Biochemist: The target is calpain 13 from Catarrhini, possibly a single domain: MGSSHHHHHHSSGLVPRGSDIDATQLQGLLNQELLTGPPGDMFSLDECRSLVALMELKVNGRLDQEEFARLWKRLVHYQHVFQKVQTSPGVLLSSDLWKAIENTDFLRGIFISRELLHLVTLRYSDSVGRVSFPSLVCFLMRLEAMAKTFRNLSKDGKGLYLTEMEWMSLVMYN

The starting design is a 76-residue minibinder: MDEERKEILLLMAFVLFEMLFDAKEEYKHEKDKEDAKKIKEYIKYLKRLIKRIDKRLGDDSDDEEYQKYKSYFLKN

Backbone model:
Amino acid sequence: MGSSHHHHHHSSGLVPRGSDIDATQLQGLLNQELLTGPPGDMFSLDECRSLVALMELKVNGRLDQEEFARLWKRLVHYQHVFQKVQTSPGVLLSSDLWKAIENTDFLRGIFISRELLHLVTLRYSDSVGRVSFPSLVCFLMRLEAMAKTFRNLSKDGKGLYLTEMEWMSLVMYN
Amino acid sequence: MDEERKEILLLMAFVLFEMLFDAKEEYKHEKDKEDAKKIKEYIKYLKRLIKRIDKRLGDDSDDEEYQKYKSYFLKN
């Protein structure tokens, strides 16, 4: 995108309009176009609902073209990260989850304590110590969103105050 | 293929063309050999994804802008 005309064309309405995508449509699209491993690594509907919630600016359960483009860019990057860090095709060991974090450009500047890494490893790994690509995607996107939301809300970077309903809303929707 | 799915696939391809253009520009200016190798591998990966989407579109997409970008980025 070294051309000044690129941004004007994409933002001016030359990008096709009229197609919003919901989680069901996203699930079908991702499982057809972005699968990298064995058939057991498909995105669930619940995972796709989380992806929509994390990327939408309007809280309506759908992604417009610009929101989808931002999601797609991240998914492409995460697939590349997964392939770079996997031990063999389709196999990311939970012990290597930290390498995936370090290789994710969207997380640059975000600190993860050893304690937090342990908790997310438990949450996003299966019983045999592997992290699926859909689980990695959900983890990386949620980590980015939570860290940036904290940075946006916290005045001093050390903490923030939330009422009970604000806390519940934040943790229950995503 | 219905029109909504075709529109989404085209959008996915255009995002990849943008990323590919950026990666190629980064490659031209990278002086560190190891970093240049990483960028080259990323370029190959992006091209594989574009080719996969192109196959889903059926190679006969009527979209003139898509055919222009396809010719530019995938010809060489």

Where do they meet?

Structural biologist: The binder's first helix lies across target Leu29, Phe68 and Trp72, and its second reaches target Val76, Gln79 and His80. Structures and outcomes alike are computed, with no lab measurement behind them. Each design changes the reference, the best binder so far.

Biochemist: Binder Met12, in the first helix, packs against target Leu29, Phe68 and Trp72, its backbone hydrogen-bonding to Trp72. Is binding preserved on changing methionine 12 to isoleucine?

Structural biologist: No, predicted binding is greatly reduced. Isoleucine touches the same residues, but the hydrogen bond goes, as does binder Leu16's contact with Trp72. A branched side chain probably fits less well than flexible methionine.

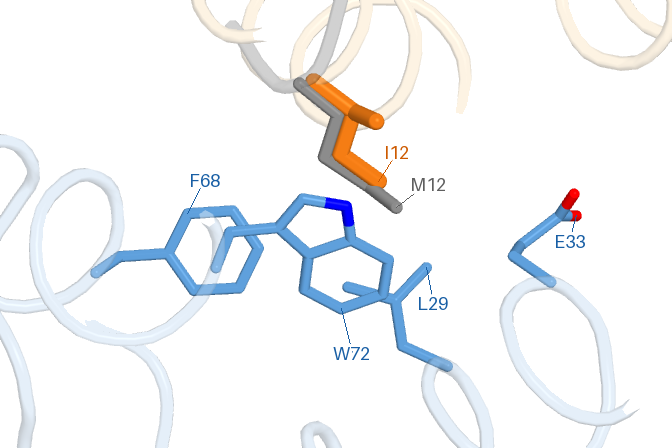
Methionine 12 to isoleucine beside target Leu29, Phe68 and Trp72, with the old side chain gray, the new orange and target residues blue. The close-ups each come from a single predicted structure, whose polar contacts are dashed; a bond that most other predictions lack is treated as absent in the text.

Biochemist: In the second helix, Tyr45 hydrogen-bonds to target Gln79 and Val76's backbone, packing against both, His80 and Gln83. Leu49 touches target Val76, and Arg52 grazes Glu33. Do tyrosine 45 to glutamate, leucine 49 to glutamate and arginine 52 to leucine improve recognition?

Structural biologist: No, predicted recognition worsens. The binder shifts, and the glutamates hydrogen-bond to target His80 and Gln79, but neither covers Val76, and Leu52 makes no lasting contact. Lost hydrophobic packing may be responsible.

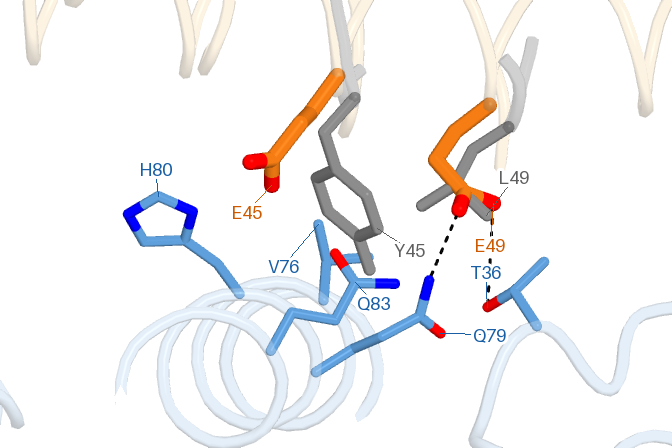
Tyrosine 45 and leucine 49 to glutamate, near target Val76, Gln79 and His80.

Biochemist: In the first helix, Leu11 contacts target Gln65 and Phe68, while Val15 contacts target Ala69 and Trp72. With leucine 11 to methionine and valine 15 to alanine, is binding stronger or weaker?

Structural biologist: Much weaker, by prediction. Met11 keeps leucine's partners, but Ala15 only brushes target Trp72 and Lys73. Alanine may leave a gap, though the changes aren't separated.

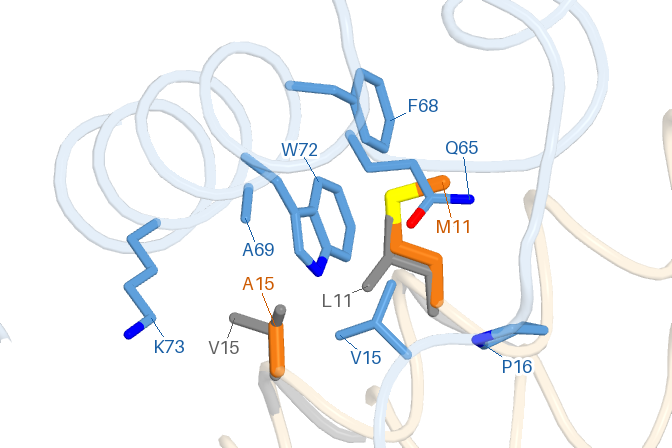
Leucine 11 to methionine and valine 15 to alanine, near target Gln65, Phe68, Ala69 and Trp72.

Biochemist: Binder Met12 sits against target Leu29, Phe68 and Trp72, and second-helix Arg56 grazes Gln32 and Glu33. Methionine 12 to tyrosine with arginine 56 to tyrosine would impair recognition. True?

Structural biologist: True, predicted recognition is severely impaired. No reliable binding arrangement emerges. A rigid ring may crowd position 12, but either change could be responsible.

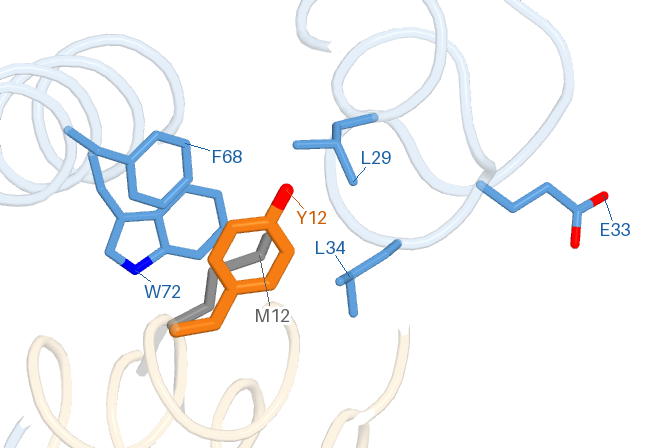
Methionine 12 to tyrosine, near target Leu29, Phe68 and Trp72.

Biochemist: First-helix Met19 touches target Lys73 and Val76, and binder Leu49 also touches Val76. Pick the word for methionine 19 to glutamate with leucine 49 to valine: stronger or weaker?

Structural biologist: Weaker, and the predicted drop is large. The binder moves, with Glu19 against target Trp72 and Lys73, and Val49 against Trp72. Both leave Val76, and binder Ile8 loses target Phe68, again suggesting that hydrophobic cover matters.

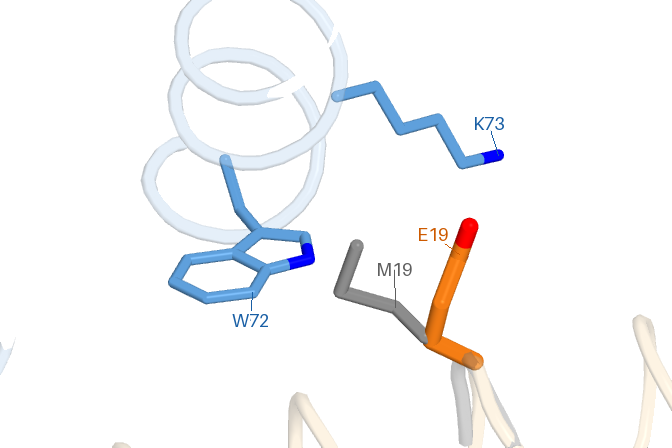
Methionine 19 to glutamate beside target Trp72 and Lys73, with the old binder overlaid on the new pose.

Biochemist: Arg5, early in the first helix, hydrogen-bonds to target Gln32. Does binding survive arginine 5 to tyrosine?

Structural biologist: It's predicted to survive and improve. Tyr5 packs against target Leu29 and Glu33 and hydrogen-bonds to Glu33. A ring with a polar tip plausibly suits this partly hydrophobic edge. This becomes the reference.

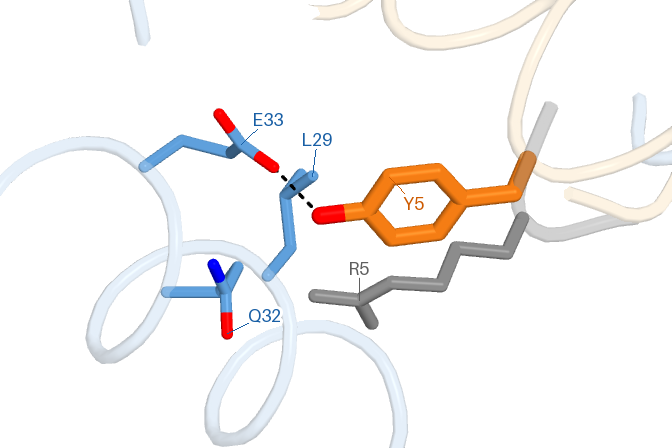
Arginine 5 to tyrosine, near target Leu29, Gln32 and Glu33.

Biochemist: Here binder Val15 touches target Ala69, Trp72 and Lys73, and Leu16 touches Val76. Do valine 15 to isoleucine and leucine 16 to asparagine improve recognition?

Structural biologist: No, computed recognition worsens. Ile15 keeps valine's partners. Asn16 trades packing on target Val76 for a hydrogen bond to Trp72, while binder Met12 loses its own bond there. A polar group may suit this patch poorly, though isoleucine could contribute.

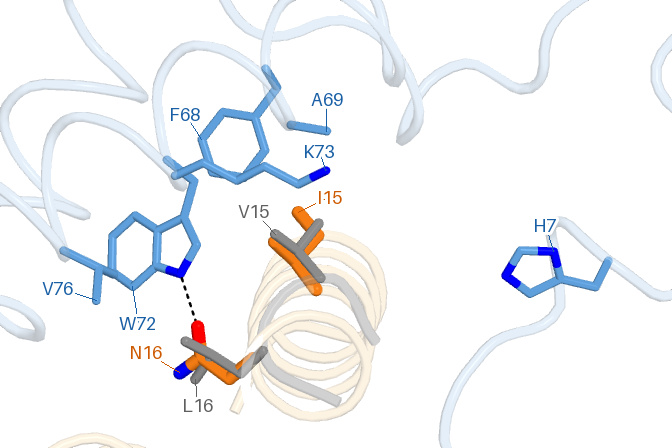
Valine 15 to isoleucine and leucine 16 to asparagine, near target Ala69, Trp72 and Val76.

Biochemist: Binder Glu7 and Ile53 graze target Arg17 and Trp72 respectively, and Met12 now also touches Glu33. Do glutamate 7 to serine, methionine 12 to valine and isoleucine 53 to valine strengthen or weaken binding?

Structural biologist: They weaken it, in the prediction. Ser7 and Val53 make no stable contact. Val12 keeps target Leu29, Phe68 and Trp72 but loses Glu33 and the backbone hydrogen bond. The binder shifts, taking its Ile8 off Phe68 and Tyr45 off Val76. Valine may be too short and branched.

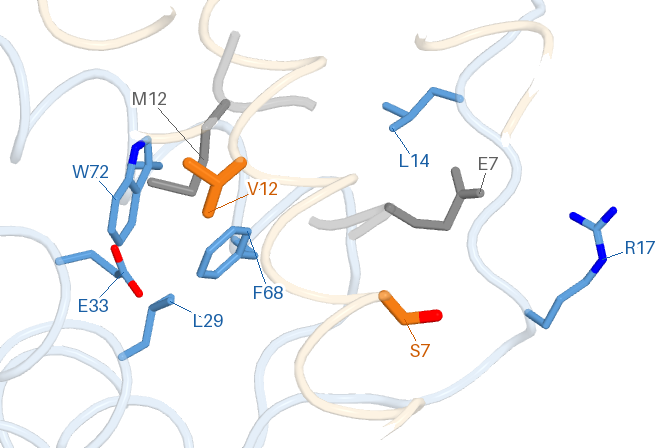
Methionine 12 to valine and glutamate 7 to serine, near target Arg17, Leu29, Phe68 and Trp72.

Biochemist: Second-helix Glu41 only brushes target His80. Would glutamate 41 to glutamine impair recognition?

Structural biologist: No, predicted recognition stays steady. Glutamine is just as peripheral, so this charge seems unimportant. The reference stays.

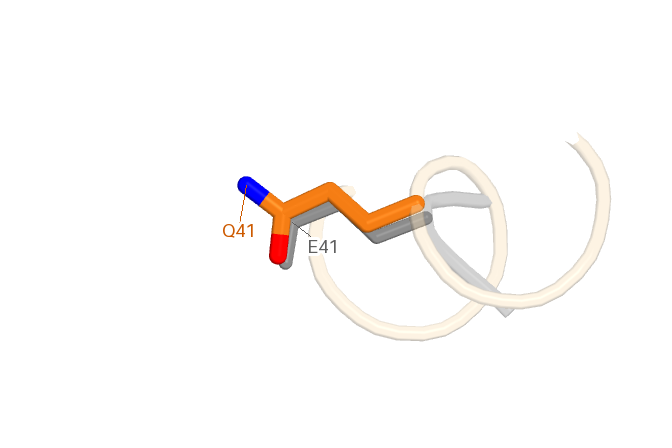
Glutamate 41 to glutamine, with no target residue close enough to draw.

Biochemist: Binder Tyr5 contacts target Leu29 and Glu33, Glu18 grazes target His5, and Tyr45 contacts Val76, Gln79 and His80. Tyrosine 5 to leucine, glutamate 18 to phenylalanine and tyrosine 45 to leucine: stronger or weaker?

Structural biologist: Far weaker, as modelled. The binder shifts, Leu5 scarcely reaches target Leu29, and Phe18 finds no regular partner. Leu45 packs against target Gln79 and His80 without tyrosine's hydrogen bonds. Blame can't be assigned to any one change.

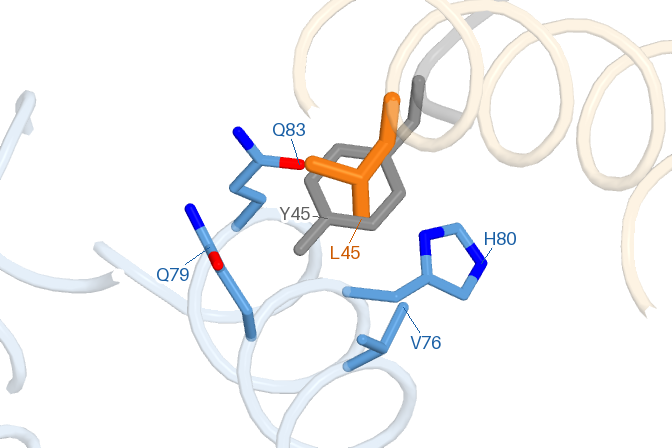
Tyrosine 45 to leucine, near target Val76, Gln79 and His80.

Biochemist: Binder Met12 still lies against target Leu29, Glu33, Phe68 and Trp72, while Arg56 packs against Gln32 and now salt-bridges Glu33. Is binding preserved with methionine 12 to leucine and arginine 56 to glutamate?

Structural biologist: No, predicted binding falls sharply, with no dependable placement of the binder. Glu56 could repel target Glu33, and leucine's branch could fit poorly.

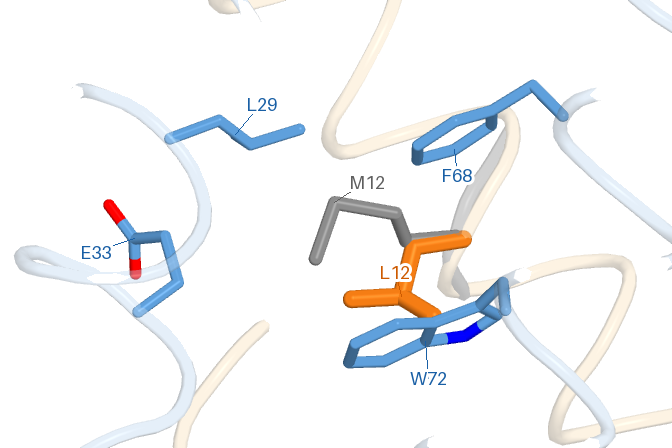
Methionine 12 to leucine, overlaid on the earlier design's pose near target Leu29, Phe68 and Trp72.

Biochemist: Neither second-helix Lys38 nor third-helix Gln67 consistently touches the target. Do lysine 38 to aspartate and glutamine 67 to lysine improve recognition?

Structural biologist: Yes, predicted recognition improves. Asp38 salt-bridges target Lys84, while Lys67 stays clear of the interface. Complementary charge is the likely reason, although it isn't isolated. Both changes enter the reference.

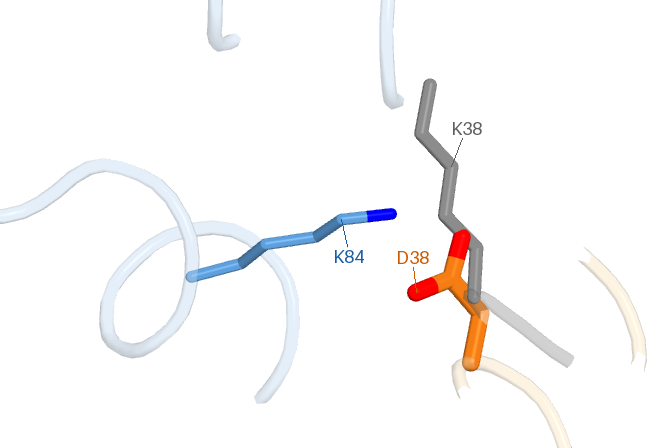
Lysine 38 to aspartate, beside target Lys84.

Biochemist: Second-helix Tyr42 touches target His80, Tyr45 retains its packing and hydrogen bonds around Val76 and Gln79, and third-helix Lys75 has no regular contact. With tyrosine 42 to phenylalanine, tyrosine 45 to leucine and lysine 75 to glycine, is binding stronger or weaker?

Structural biologist: Stronger, by prediction, and all three carry forward. Phe42 covers target Val76, His77 and His80, Leu45 touches Gln79 and His80, and Gly75 stays away. Binder Met19 gains target His77, and Asp38 hydrogen-bonds to His80. Leu45 also appeared in a much poorer design, so its effect may depend on accompanying changes, perhaps Phe42 taking over Val76.

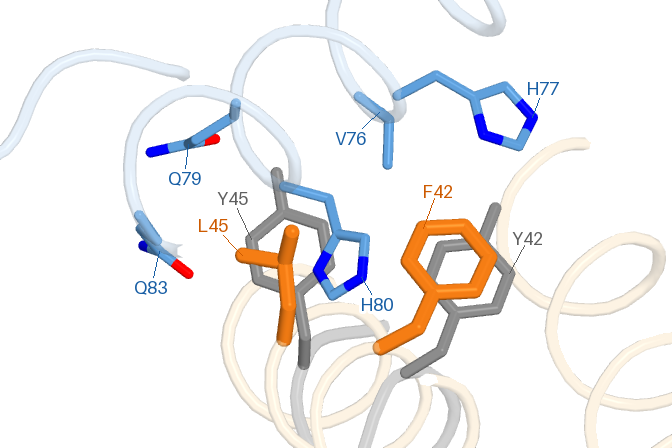
Tyrosine 45 to leucine and tyrosine 42 to phenylalanine, near target Val76, His77, Gln79 and His80.

Biochemist: Binder Tyr5 packs against target Leu29 and hydrogen-bonds to Glu33. Tyrosine 5 to histidine would impair recognition. True?

Structural biologist: Not true; computed recognition holds steady, and the reference stays. His5 only grazes target Leu29, Gln32 and Glu33, so the contacts don't explain this tolerance.

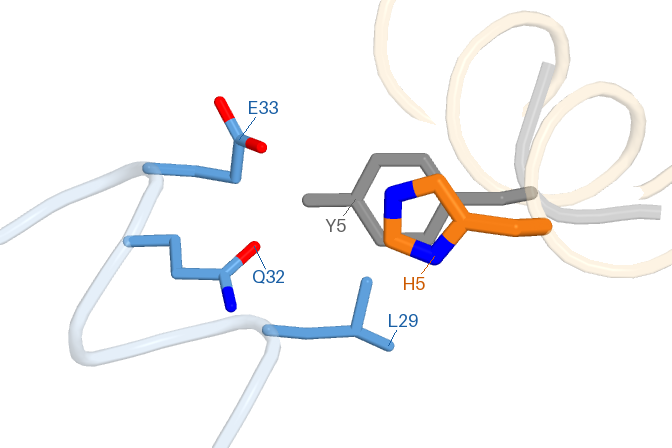
Tyrosine 5 to histidine, near target Leu29, Gln32 and Glu33.

Biochemist: Binder Arg56 packs against target Gln32 and Glu33, salt-bridging the latter. Arginine 56 to lysine: stronger or weaker?

Structural biologist: Neither; predicted binding is about equal. Lysine keeps the packing and salt bridge, suggesting either positive side chain serves. The reference keeps arginine.

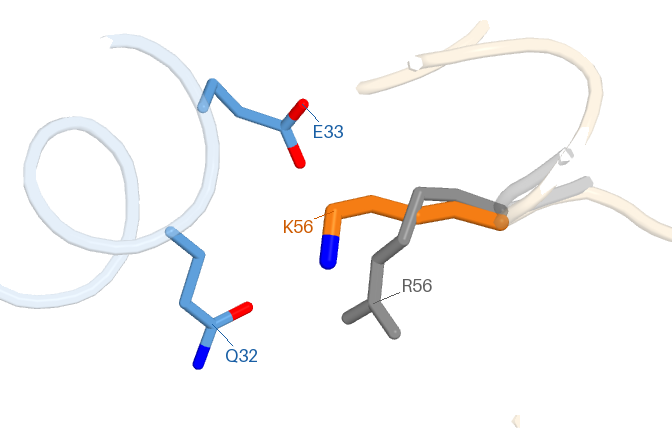
Arginine 56 to lysine, beside target Gln32 and Glu33.

Biochemist: Which design is best overall?

Structural biologist: The one carrying Tyr5, Asp38, Phe42, Leu45, Lys67 and Gly75. It's predicted to bind far better than the start, with a confidently modelled interface: MDEEYKEILLLMAFVLFEMLFDAKEEYKHEKDKEDAKDIKEFIKLLKRLIKRIDKRLGDDSDDEEYKKYKSYFLGN

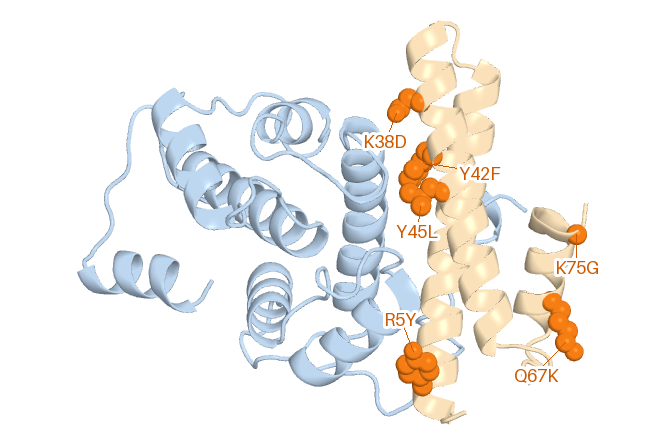
The final complex, with the target pale blue, the binder pale orange and side chains differing from the start as orange spheres.

Biochemist: What does this target want from a binder?

Structural biologist: The predictions favor a hydrophobic face of binder Ile8, Leu11, Met12, Val15, Leu16 and Met19 across target Leu29, Phe68, Trp72 and Val76. Binder Phe42, Leu45 and Leu49 extend it over target Val76 to His80. At the edges, they favor tyrosine or histidine at binder position 5, aspartate at 38 facing target Lys84, and a positive side chain at 56 facing target Glu33.

They argue against replacing Met12, since every design doing so fares worse. Shrinking binder Val15, putting polar groups at 16, 19 or 49, and removing the positive charge at 56 also look risky, though those changes appear only in combinations.